Designing a small binder for a nuclear transport factor 2 family protein

A phenylalanine on a β-strand gave this site its character, offering a binder both an aromatic ring and a backbone edge to pair with. It belonged to the target, a nuclear transport factor 2 family protein from Actinomycetes. Every structure here was computed, and every reported effect rests on a prediction rather than a measurement.

The target sequence was MTSWRDTTSALAQNDMDGLLNAVLPFAEESLGKHGEFYPFGAAVSADGQTSFLGGDPALGENPNSDAVLGTLYEGVRSEAAGLRAAAFVADVRAGGSDAVRVELEHAEGVSLVVLLPYTRSRFKRTLEFGQMSVSAADLKVWTKGVKDS

The 70-residue starting binder was MEKELSEIELKLDVDDDEIPSFLLHLSEEIKEAMKEAAKKGLGLKVYLNEKYILRAVFRGGIWIIKFEKR

The predicted pose of the binder on its target:
């Protein structure tokens, strides 16, 4: 696969790499200590500041992960004019394995899915992470400024 | 508009290595503070420990959270 980096600005690459590096330790730590996490996100503001994004605690006692993700997507869409990049992180099953999924999107029209497979030994109480993969994905947030207007 | 919200303040004592899991598995005390802040249109400022502050605001149906070094 030709690297997405070949057609992507240095700014977008740095933002995407920065978001990934910011969110992965949080997911890994939470899986290690709690065995789970609800979806969360991160975003880069137009002036380059990074923030984390959390769902509304008032969604109920045990909200559906898809509902939490939907709230995050909508929240970022509503704030998109002041942002330039976003990450959405979820605990998913992919290809018969558990995985951390990081969706990364940039206002310049780049969208990626990163999957980090993991397995858990409940007997040993350890996490083992597999090989990270990266693939292109459809835009969710910055759809009007890049595709076809 | 700039974010000029009054804030609810809390002081905690979260170890540095527990901060990532603390953020993803909020205590009931923090959840209640977040609900109150969102209800009143206020921000939330949490002194996590002697090194770090967390600021949060509910906007667009989501919490926007920043870490700051003290």
């Amino acid at each position: 696969m030709t690297s997405w980096r070949d057609t992507t600005s240095a700014l977008a690459q740095n933002d995407m790499d920065g978001l990934l590096n910011a969110v992965l330790p949080f997911a890994e730590e939470s899986l290690g200590k709690h065995g789970e996490f609800y979806p969360f996100g991160a975003a880069v503001s137009a002036d380059g500041q990074t923030s984390f994004l959390g769902g509304d605690p008032a969604l109920g006692e045990n909200p559906n992960s898809d509902a939490v993700l939907g709230t995050l997507y909508e929240g970022v869409r509503s704030e998109a004019a002041g942002l330039r990049a976003a990450a959405f992180v979820a605990d998913v099953r992919a290809g018969g394995s558990d995985a951390v999924r990081v969706e990364l999107e940039h206002a310049e029209g780049v969208s990626l899915v990163v999957l980090l497979p993991y397995t858990r030994s409940r007997f040993k109480r350890t996490l083992e992470f597999g090989q990270m993969s990266v693939s292109a994905a459809d835009l969710k947030v910055w759809t009007k400024g890049v595709k076809d207007s | 508009m700039e974010k000029e919200l009054s804030e609810i303040e809390l002081k905690l004592d979260v170890d540095d290595d527990e901060i990532p899991s603390f953020l993803l598995h909020l205590s009931e005390e923090i959840k209640e503070a977040m609900k109150e802040a969102a209800k009143k249109g206020l921000g939330l400022k949490v002194y996590l420990n002697e090194k770090y502050i967390l600021r949060a605001v509910f906007r667009g149906g989501i919490w926007i959270i920043k870490f700051e070094k003290r």

That phenylalanine was target Phe52. The binder's fourth strand ran alongside it, with Trp63 and Ile65 making backbone hydrogen bonds to target Gly54 and Phe52. The binder's first helix lay against target Phe26 and Phe40, near the charged Glu29 and Lys33. Each candidate was compared with the parent sequence, meaning the best design up to that point.

The first candidate had aspartate in place of Glu2, lysine in place of Ala38 and serine in place of Gly60. It was predicted to outperform the parent sequence. Lys38, on the second helix, formed a salt bridge with target Asp56. Ser60, in a loop where glycine had only grazed the target, met its Gly75 and hydrogen-bonded to its Glu79. Position 2 stayed outside the interface. Either new polar contact could have helped, and all three replacements were carried forward.

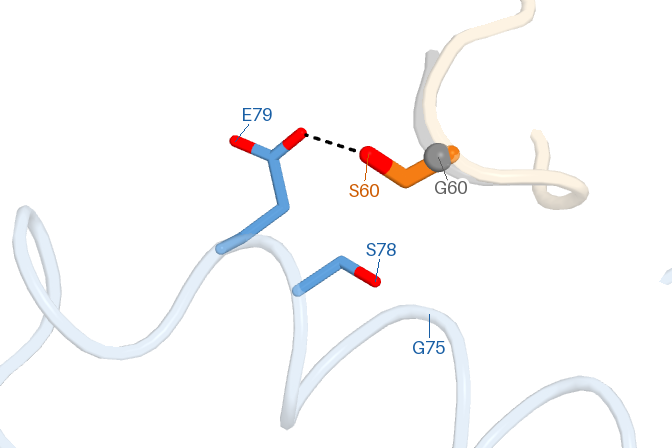
Serine in place of Gly60 near target Gly75, Ser78 and Glu79, with the old side chain gray, the new one orange and target residues blue. Each close-up shows one of several predicted models, with close polar atoms joined by dashes; the description keeps to bonds found in a majority of the models.

With valine in place of Ile62, aspartate in place of Ile65 and glutamine in place of Phe67, expected binding was far weaker than the parent's. The complex could no longer be modelled reliably. These fourth-strand residues had covered target Thr71, Leu72, Gly75, Phe52 and Phe26, so the loss of hydrophobic surface was a plausible cause.

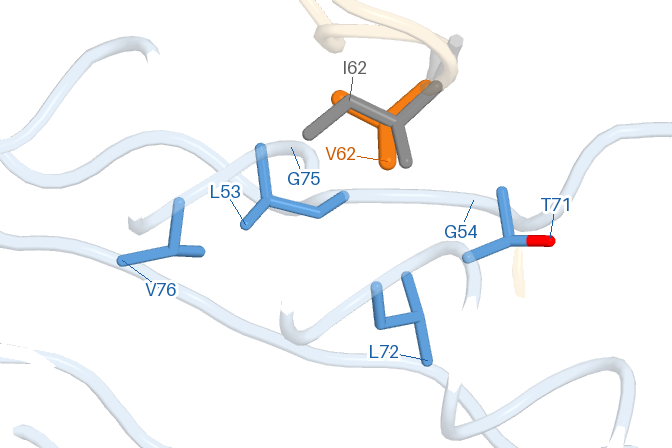
Valine in place of Ile62, near target Leu53, Thr71, Leu72 and Gly75.

For methionine in place of Pro20, lysine in place of Ser60 and histidine in place of Trp63, the model indicated severely impaired binding. Again, no dependable arrangement emerged. Pro20 had rested against target Phe26 and Glu29, Ser60 had bonded to target Glu79, and Trp63 had covered target Gly54 and Pro57. With three separate patches altered, the cause could not be localized.

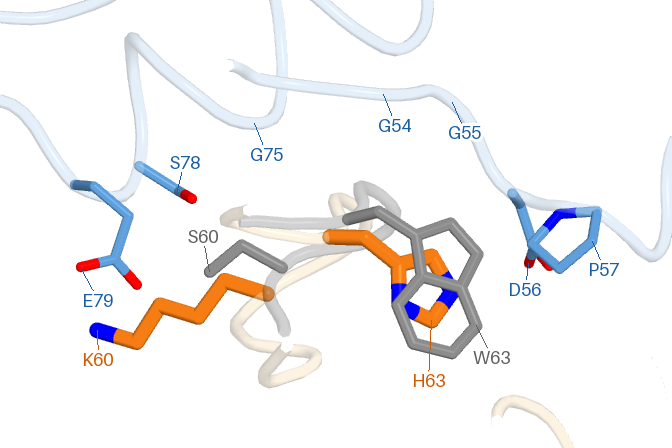
Histidine in place of Trp63 and lysine in place of Ser60, with target Gly54, Pro57, Gly75 and Glu79.

Next came leucine in place of Asp17, proline in place of Leu26 and isoleucine in place of Phe67, and predicted binding improved. The contacts did not explain why. Loop positions 17 and 26 made little or no contact before or after, while Ile67 gave up the phenylalanine's hold on target Phe26 and Phe52. All three replacements entered the parent sequence.

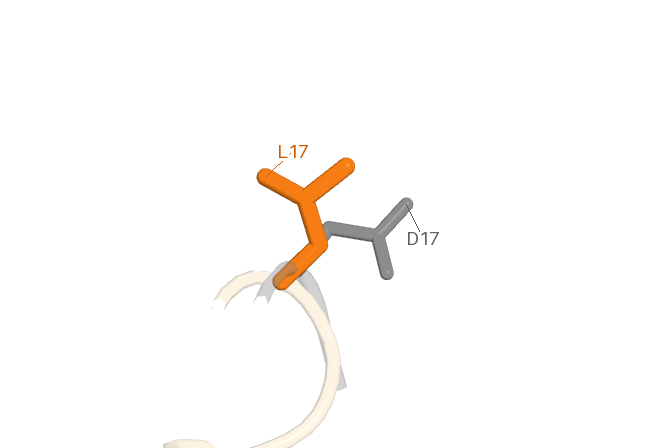
Leucine in place of Asp17, with no target residue near enough to be drawn.

Serine in place of Glu18 and aspartate in place of Ser21 were evaluated together, and the prediction was favorable. Glu18 had formed a salt bridge with target Lys33 while lying close to the like charge of target Glu29. Ser18 hydrogen-bonded to that glutamate instead. Asp21, on the first helix, gave up serine's bond to target His34 and took over the salt bridge, though it too lay near Glu29. The pair may have fitted this mixed-charge patch better, and both were kept.

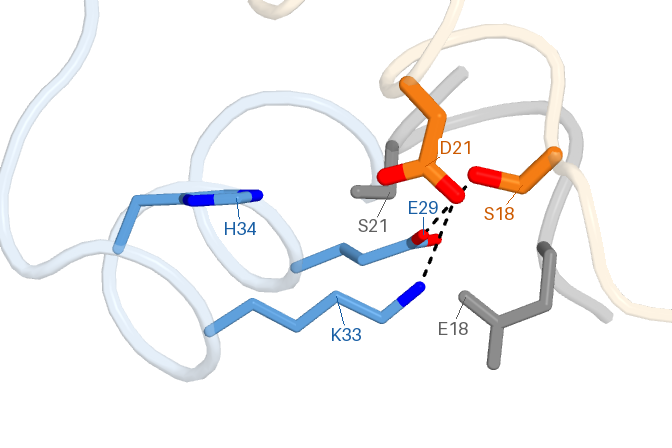
Aspartate in place of Ser21 and serine in place of Glu18, beside target Glu29, Lys33 and His34.

After receiving glycine in place of Ser18, alanine in place of Asp21 and serine in place of Ile65, the binder was expected to bind much more loosely. Gly18 and Ala21 had no polar side chains and lost the links to target Glu29 and Lys33. Ser65 kept the strand pairing and added a hydrogen bond to the backbone of target Phe52, apparently without compensating.

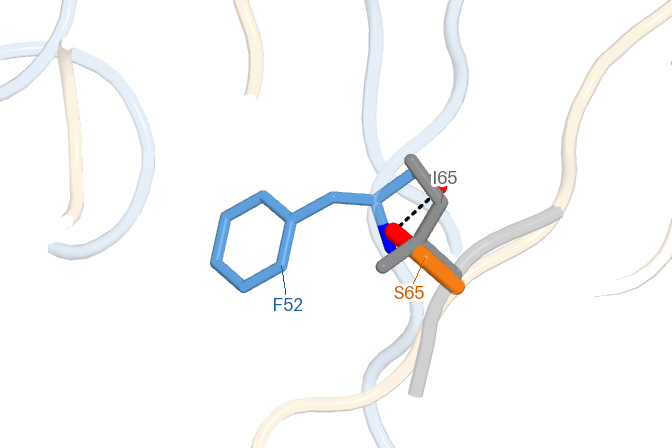
Serine in place of Ile65, beside target Phe52.

With tyrosine in place of both Lys38 and Ile62, the binder fell far below the parent sequence in predicted binding. Tyr38 lost the salt bridge to target Asp56. Tyr62 reached target Leu53 and bonded to the backbone of target Gly75, but neighboring binder residues Ser60, Trp63 and Ile64 each lost a contact. The bulky ring may have unsettled the strand, although the missing charge could also have mattered.

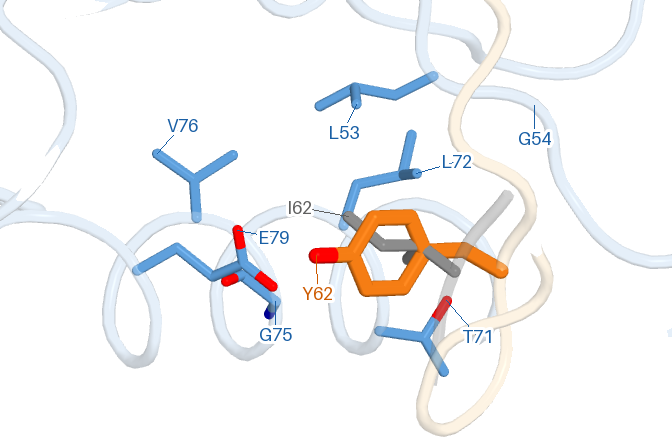
Tyrosine in place of Ile62, among target Leu53, Leu72, Gly75 and Glu79.

For tyrosine in place of Leu24, glutamine in place of Phe58 and glutamate in place of Lys66, weaker binding was expected. Tyr24 left target Phe40 for Tyr38 and Pro39, bonding to the target's backbone, and other first-helix contacts rearranged. On the third strand, Gln58 kept little of the ring's contact with target Asp56, while Glu66 settled against target Ser51. The new contacts seemed a poor exchange for the old.

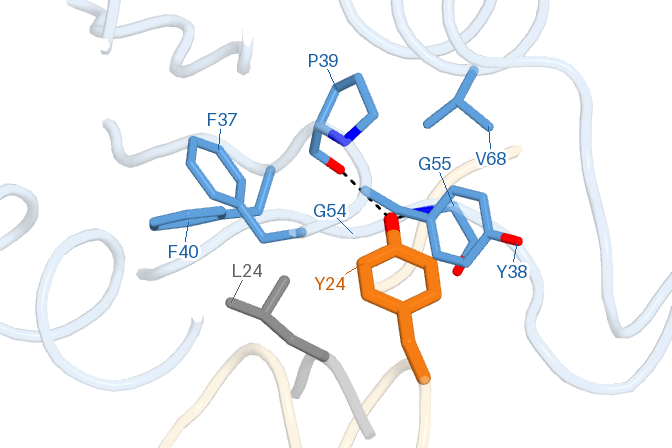
Tyrosine in place of Leu24, near target Tyr38, Pro39, Phe40 and Gly55.

For aspartate in place of Glu4 and serine in place of Asp21, the model reported greatly impaired binding. Position 4 made no lasting contact in either form. Ser21 regained its hydrogen bond to target His34 but could not form the salt bridge with target Lys33, and binder Ser18 lost its bond to target Glu29. This suggested that the acid at position 21 was worth having despite the like charge nearby.

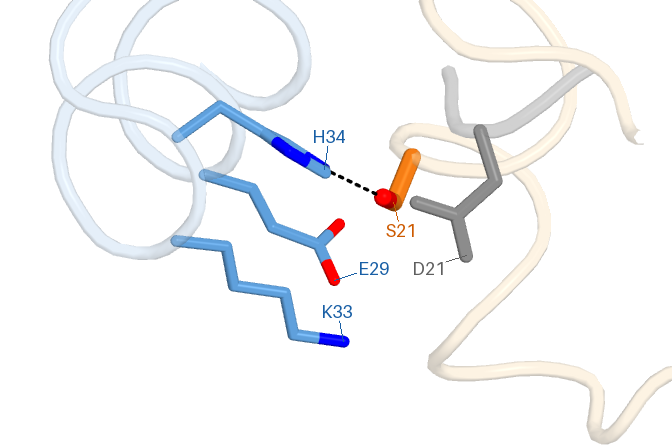
Serine in place of Asp21, with target Glu29, Lys33 and His34.

With asparagine in place of Leu23 and methionine in place of Ile64, predicted binding deteriorated sharply. Leu23 had reached from the first helix to target Phe26 and Phe40. The polar asparagine turned instead to target Gly54 and the backbone of Gly55, probably leaving those rings less well covered. Met64, on the fourth strand, retained target Leu53 but lost Glu79.

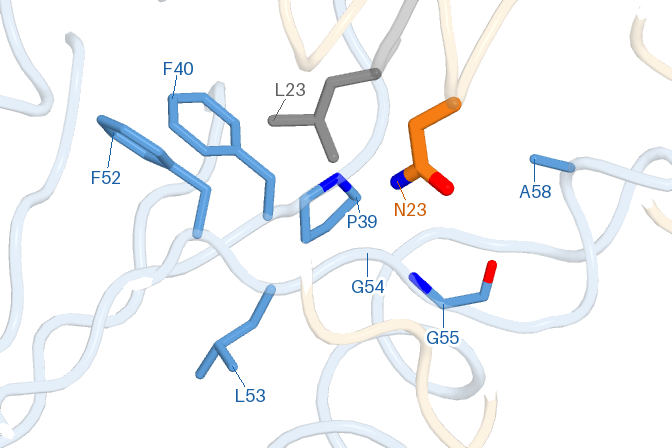
Asparagine in place of Leu23, near target Phe40, Phe52, Gly54 and Gly55.

Tyrosine in place of Leu23 and leucine in place of Ile62 were assessed together, and the computed verdict was strongly unfavorable. Tyr23 also abandoned target Phe26 and Phe40 for Gly54. Leu62 kept target Leu72 and Gly75 and added Leu53, Thr71 and Val76. Touching more of the target was evidently no guarantee of a better fit.

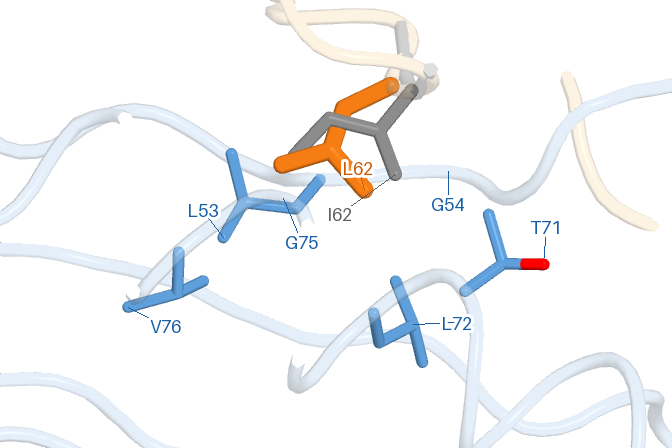
Leucine in place of Ile62, with target Leu53, Thr71, Leu72, Gly75 and Val76.

Given threonine in place of Ser18, valine in place of Leu23 and leucine in place of Ile67, the binder was predicted to bind far more loosely. Thr18 lost the hydrogen bond to target Glu29, Val23 seemed too short to reach target Phe26 and Phe40, and Leu67 lost the contact with target Phe52 that isoleucine made in the parent. Each replacement was chemically conservative, yet each gave up an interaction.

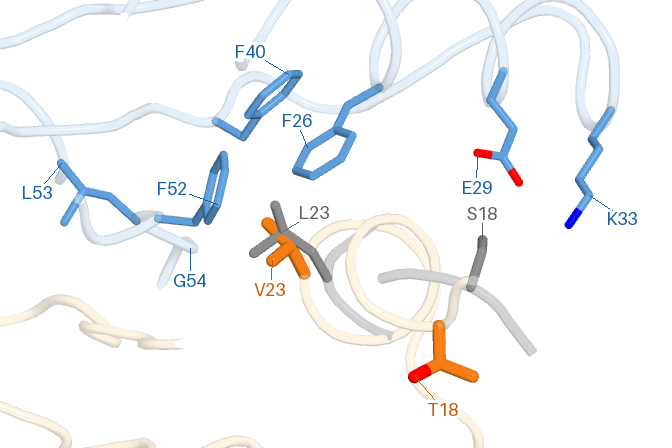
Valine in place of Leu23 and threonine in place of Ser18, with target Phe26, Glu29, Phe40 and Phe52.

With phenylalanine in place of Leu23, tryptophan in place of Phe58 and valine in place of Ile65, the binder was computed to underperform the parent sequence. Phe23 kept target Phe26 and Phe40 and added Phe52, Trp58 stayed against target Asp56, and Val65 preserved the strand pairing while touching target Phe52. The contacts did not account for the decline, though their preservation may explain why it was not larger.

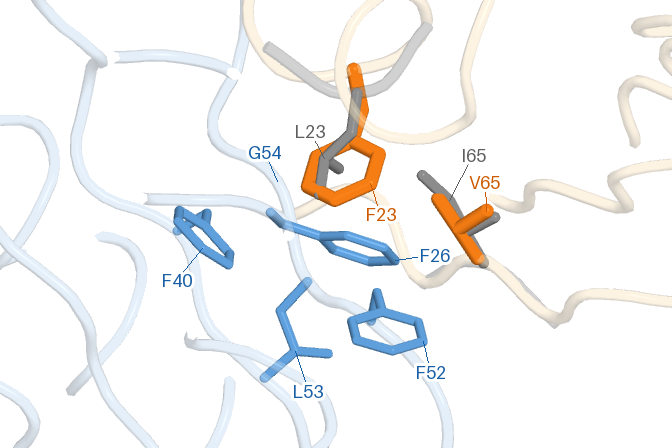
Phenylalanine in place of Leu23 and valine in place of Ile65, beside target Phe26, Phe40 and Phe52.

For glutamate in place of Ile62 and methionine in place of Ile65, expected binding was much weaker. The model could not place the binder with any certainty. A charge facing target Leu72 and Gly75 would probably be costly to bury, and methionine lacks the β-branching that suits isoleucine to a strand. The two effects could not be separated.

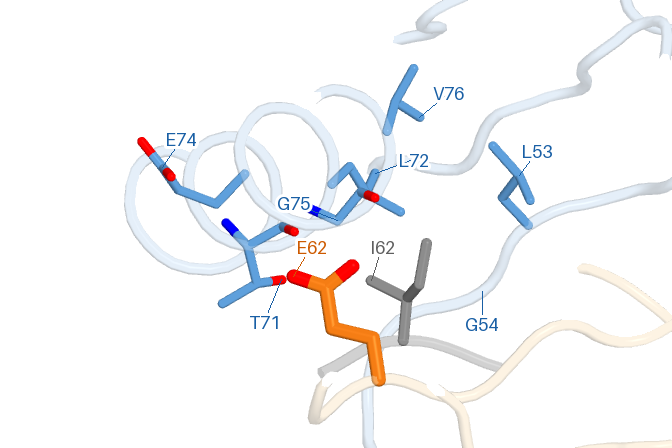
Glutamate in place of Ile62, laid onto the parent's pose near target Leu72, Glu74 and Gly75.

For asparagine in place of Asp21, tryptophan in place of Leu23 and threonine in place of Arg59, the model pointed to badly impaired binding. Asn21 exchanged the salt bridge with target Lys33 for hydrogen bonds to Glu29 and His34. Trp23 held target Phe26 but traded Phe40 for Phe52. Thr59, on the third strand, made a hydrogen bond to target Glu79 where arginine had made a salt bridge. Neutral bonds may have been inadequate substitutes for paired charges.

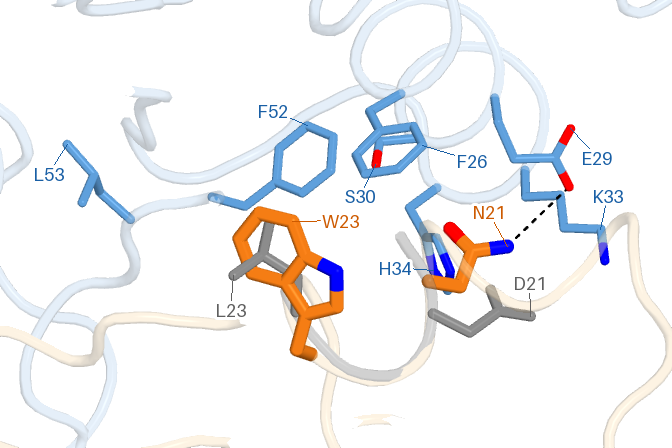
Tryptophan in place of Leu23 and asparagine in place of Asp21, with target Phe26, Glu29, His34 and Phe52.

With glutamate in place of Ser18, phenylalanine in place of His25 and arginine in place of Lys31, predicted binding deteriorated steeply. Glu18 regained its salt bridge with target Lys33 but brought a negative charge back beside target Glu29. Phe25 touched target His34 as histidine had, while Arg31, on the second helix, lost target Pro57. Binder Leu23 also lost target Phe40, so repulsion was only one possible cause.

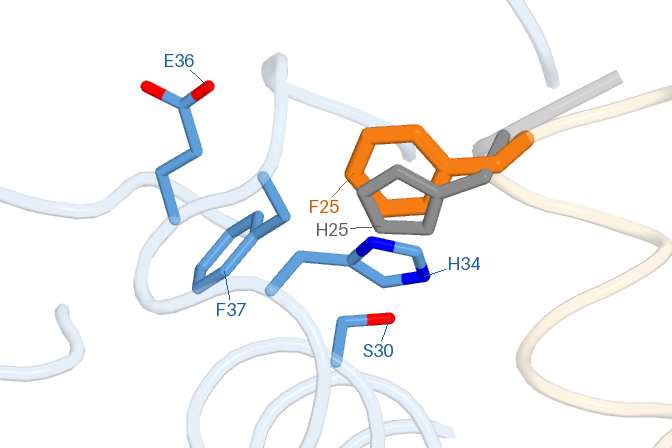
Phenylalanine in place of His25, near target Ser30, His34, Glu36 and Phe37.

The best design overall was the fifth candidate, predicted to bind far better than the starting binder, with a confidently modelled interface. It carried Asp2, Leu17, Ser18, Asp21, Pro26, Lys38, Ser60 and Ile67.

Its sequence was MDKELSEIELKLDVDDLSIPDFLLHPSEEIKEAMKEAKKKGLGLKVYLNEKYILRAVFRSGIWIIKIEKR

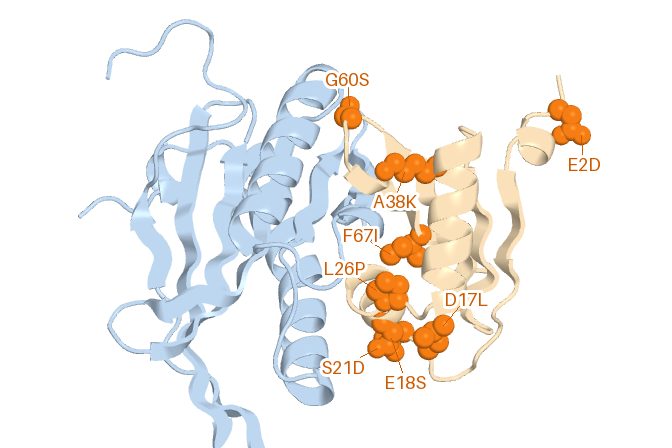
The final complex, with the target pale blue, the binder pale orange and side chains that differ from the start as orange spheres.

Because replacements always came in groups, the lessons for individual positions remained inferences. The predictions favored a hydrophobic fourth strand, paired through Trp63 and Ile65 with target Gly54 and Phe52, with Ile62 against target Leu72 and Gly75 and Ile67 against Phe52. On the first helix, they favored leucines at positions 23 and 24, covering target Phe26 and Phe40. Every candidate that altered Leu23, Ile62 or Ile65 fared worse.

Around these contacts, the predictions favored matched polar partners: Ser18 for target Glu29, Asp21 for target Lys33, Lys38 for target Asp56, and Arg59 and Ser60 for target Glu79. They argued against putting polar or charged groups in the hydrophobic positions, enlarging side chains merely to touch more of the target, and giving up salt bridges for neutral contacts.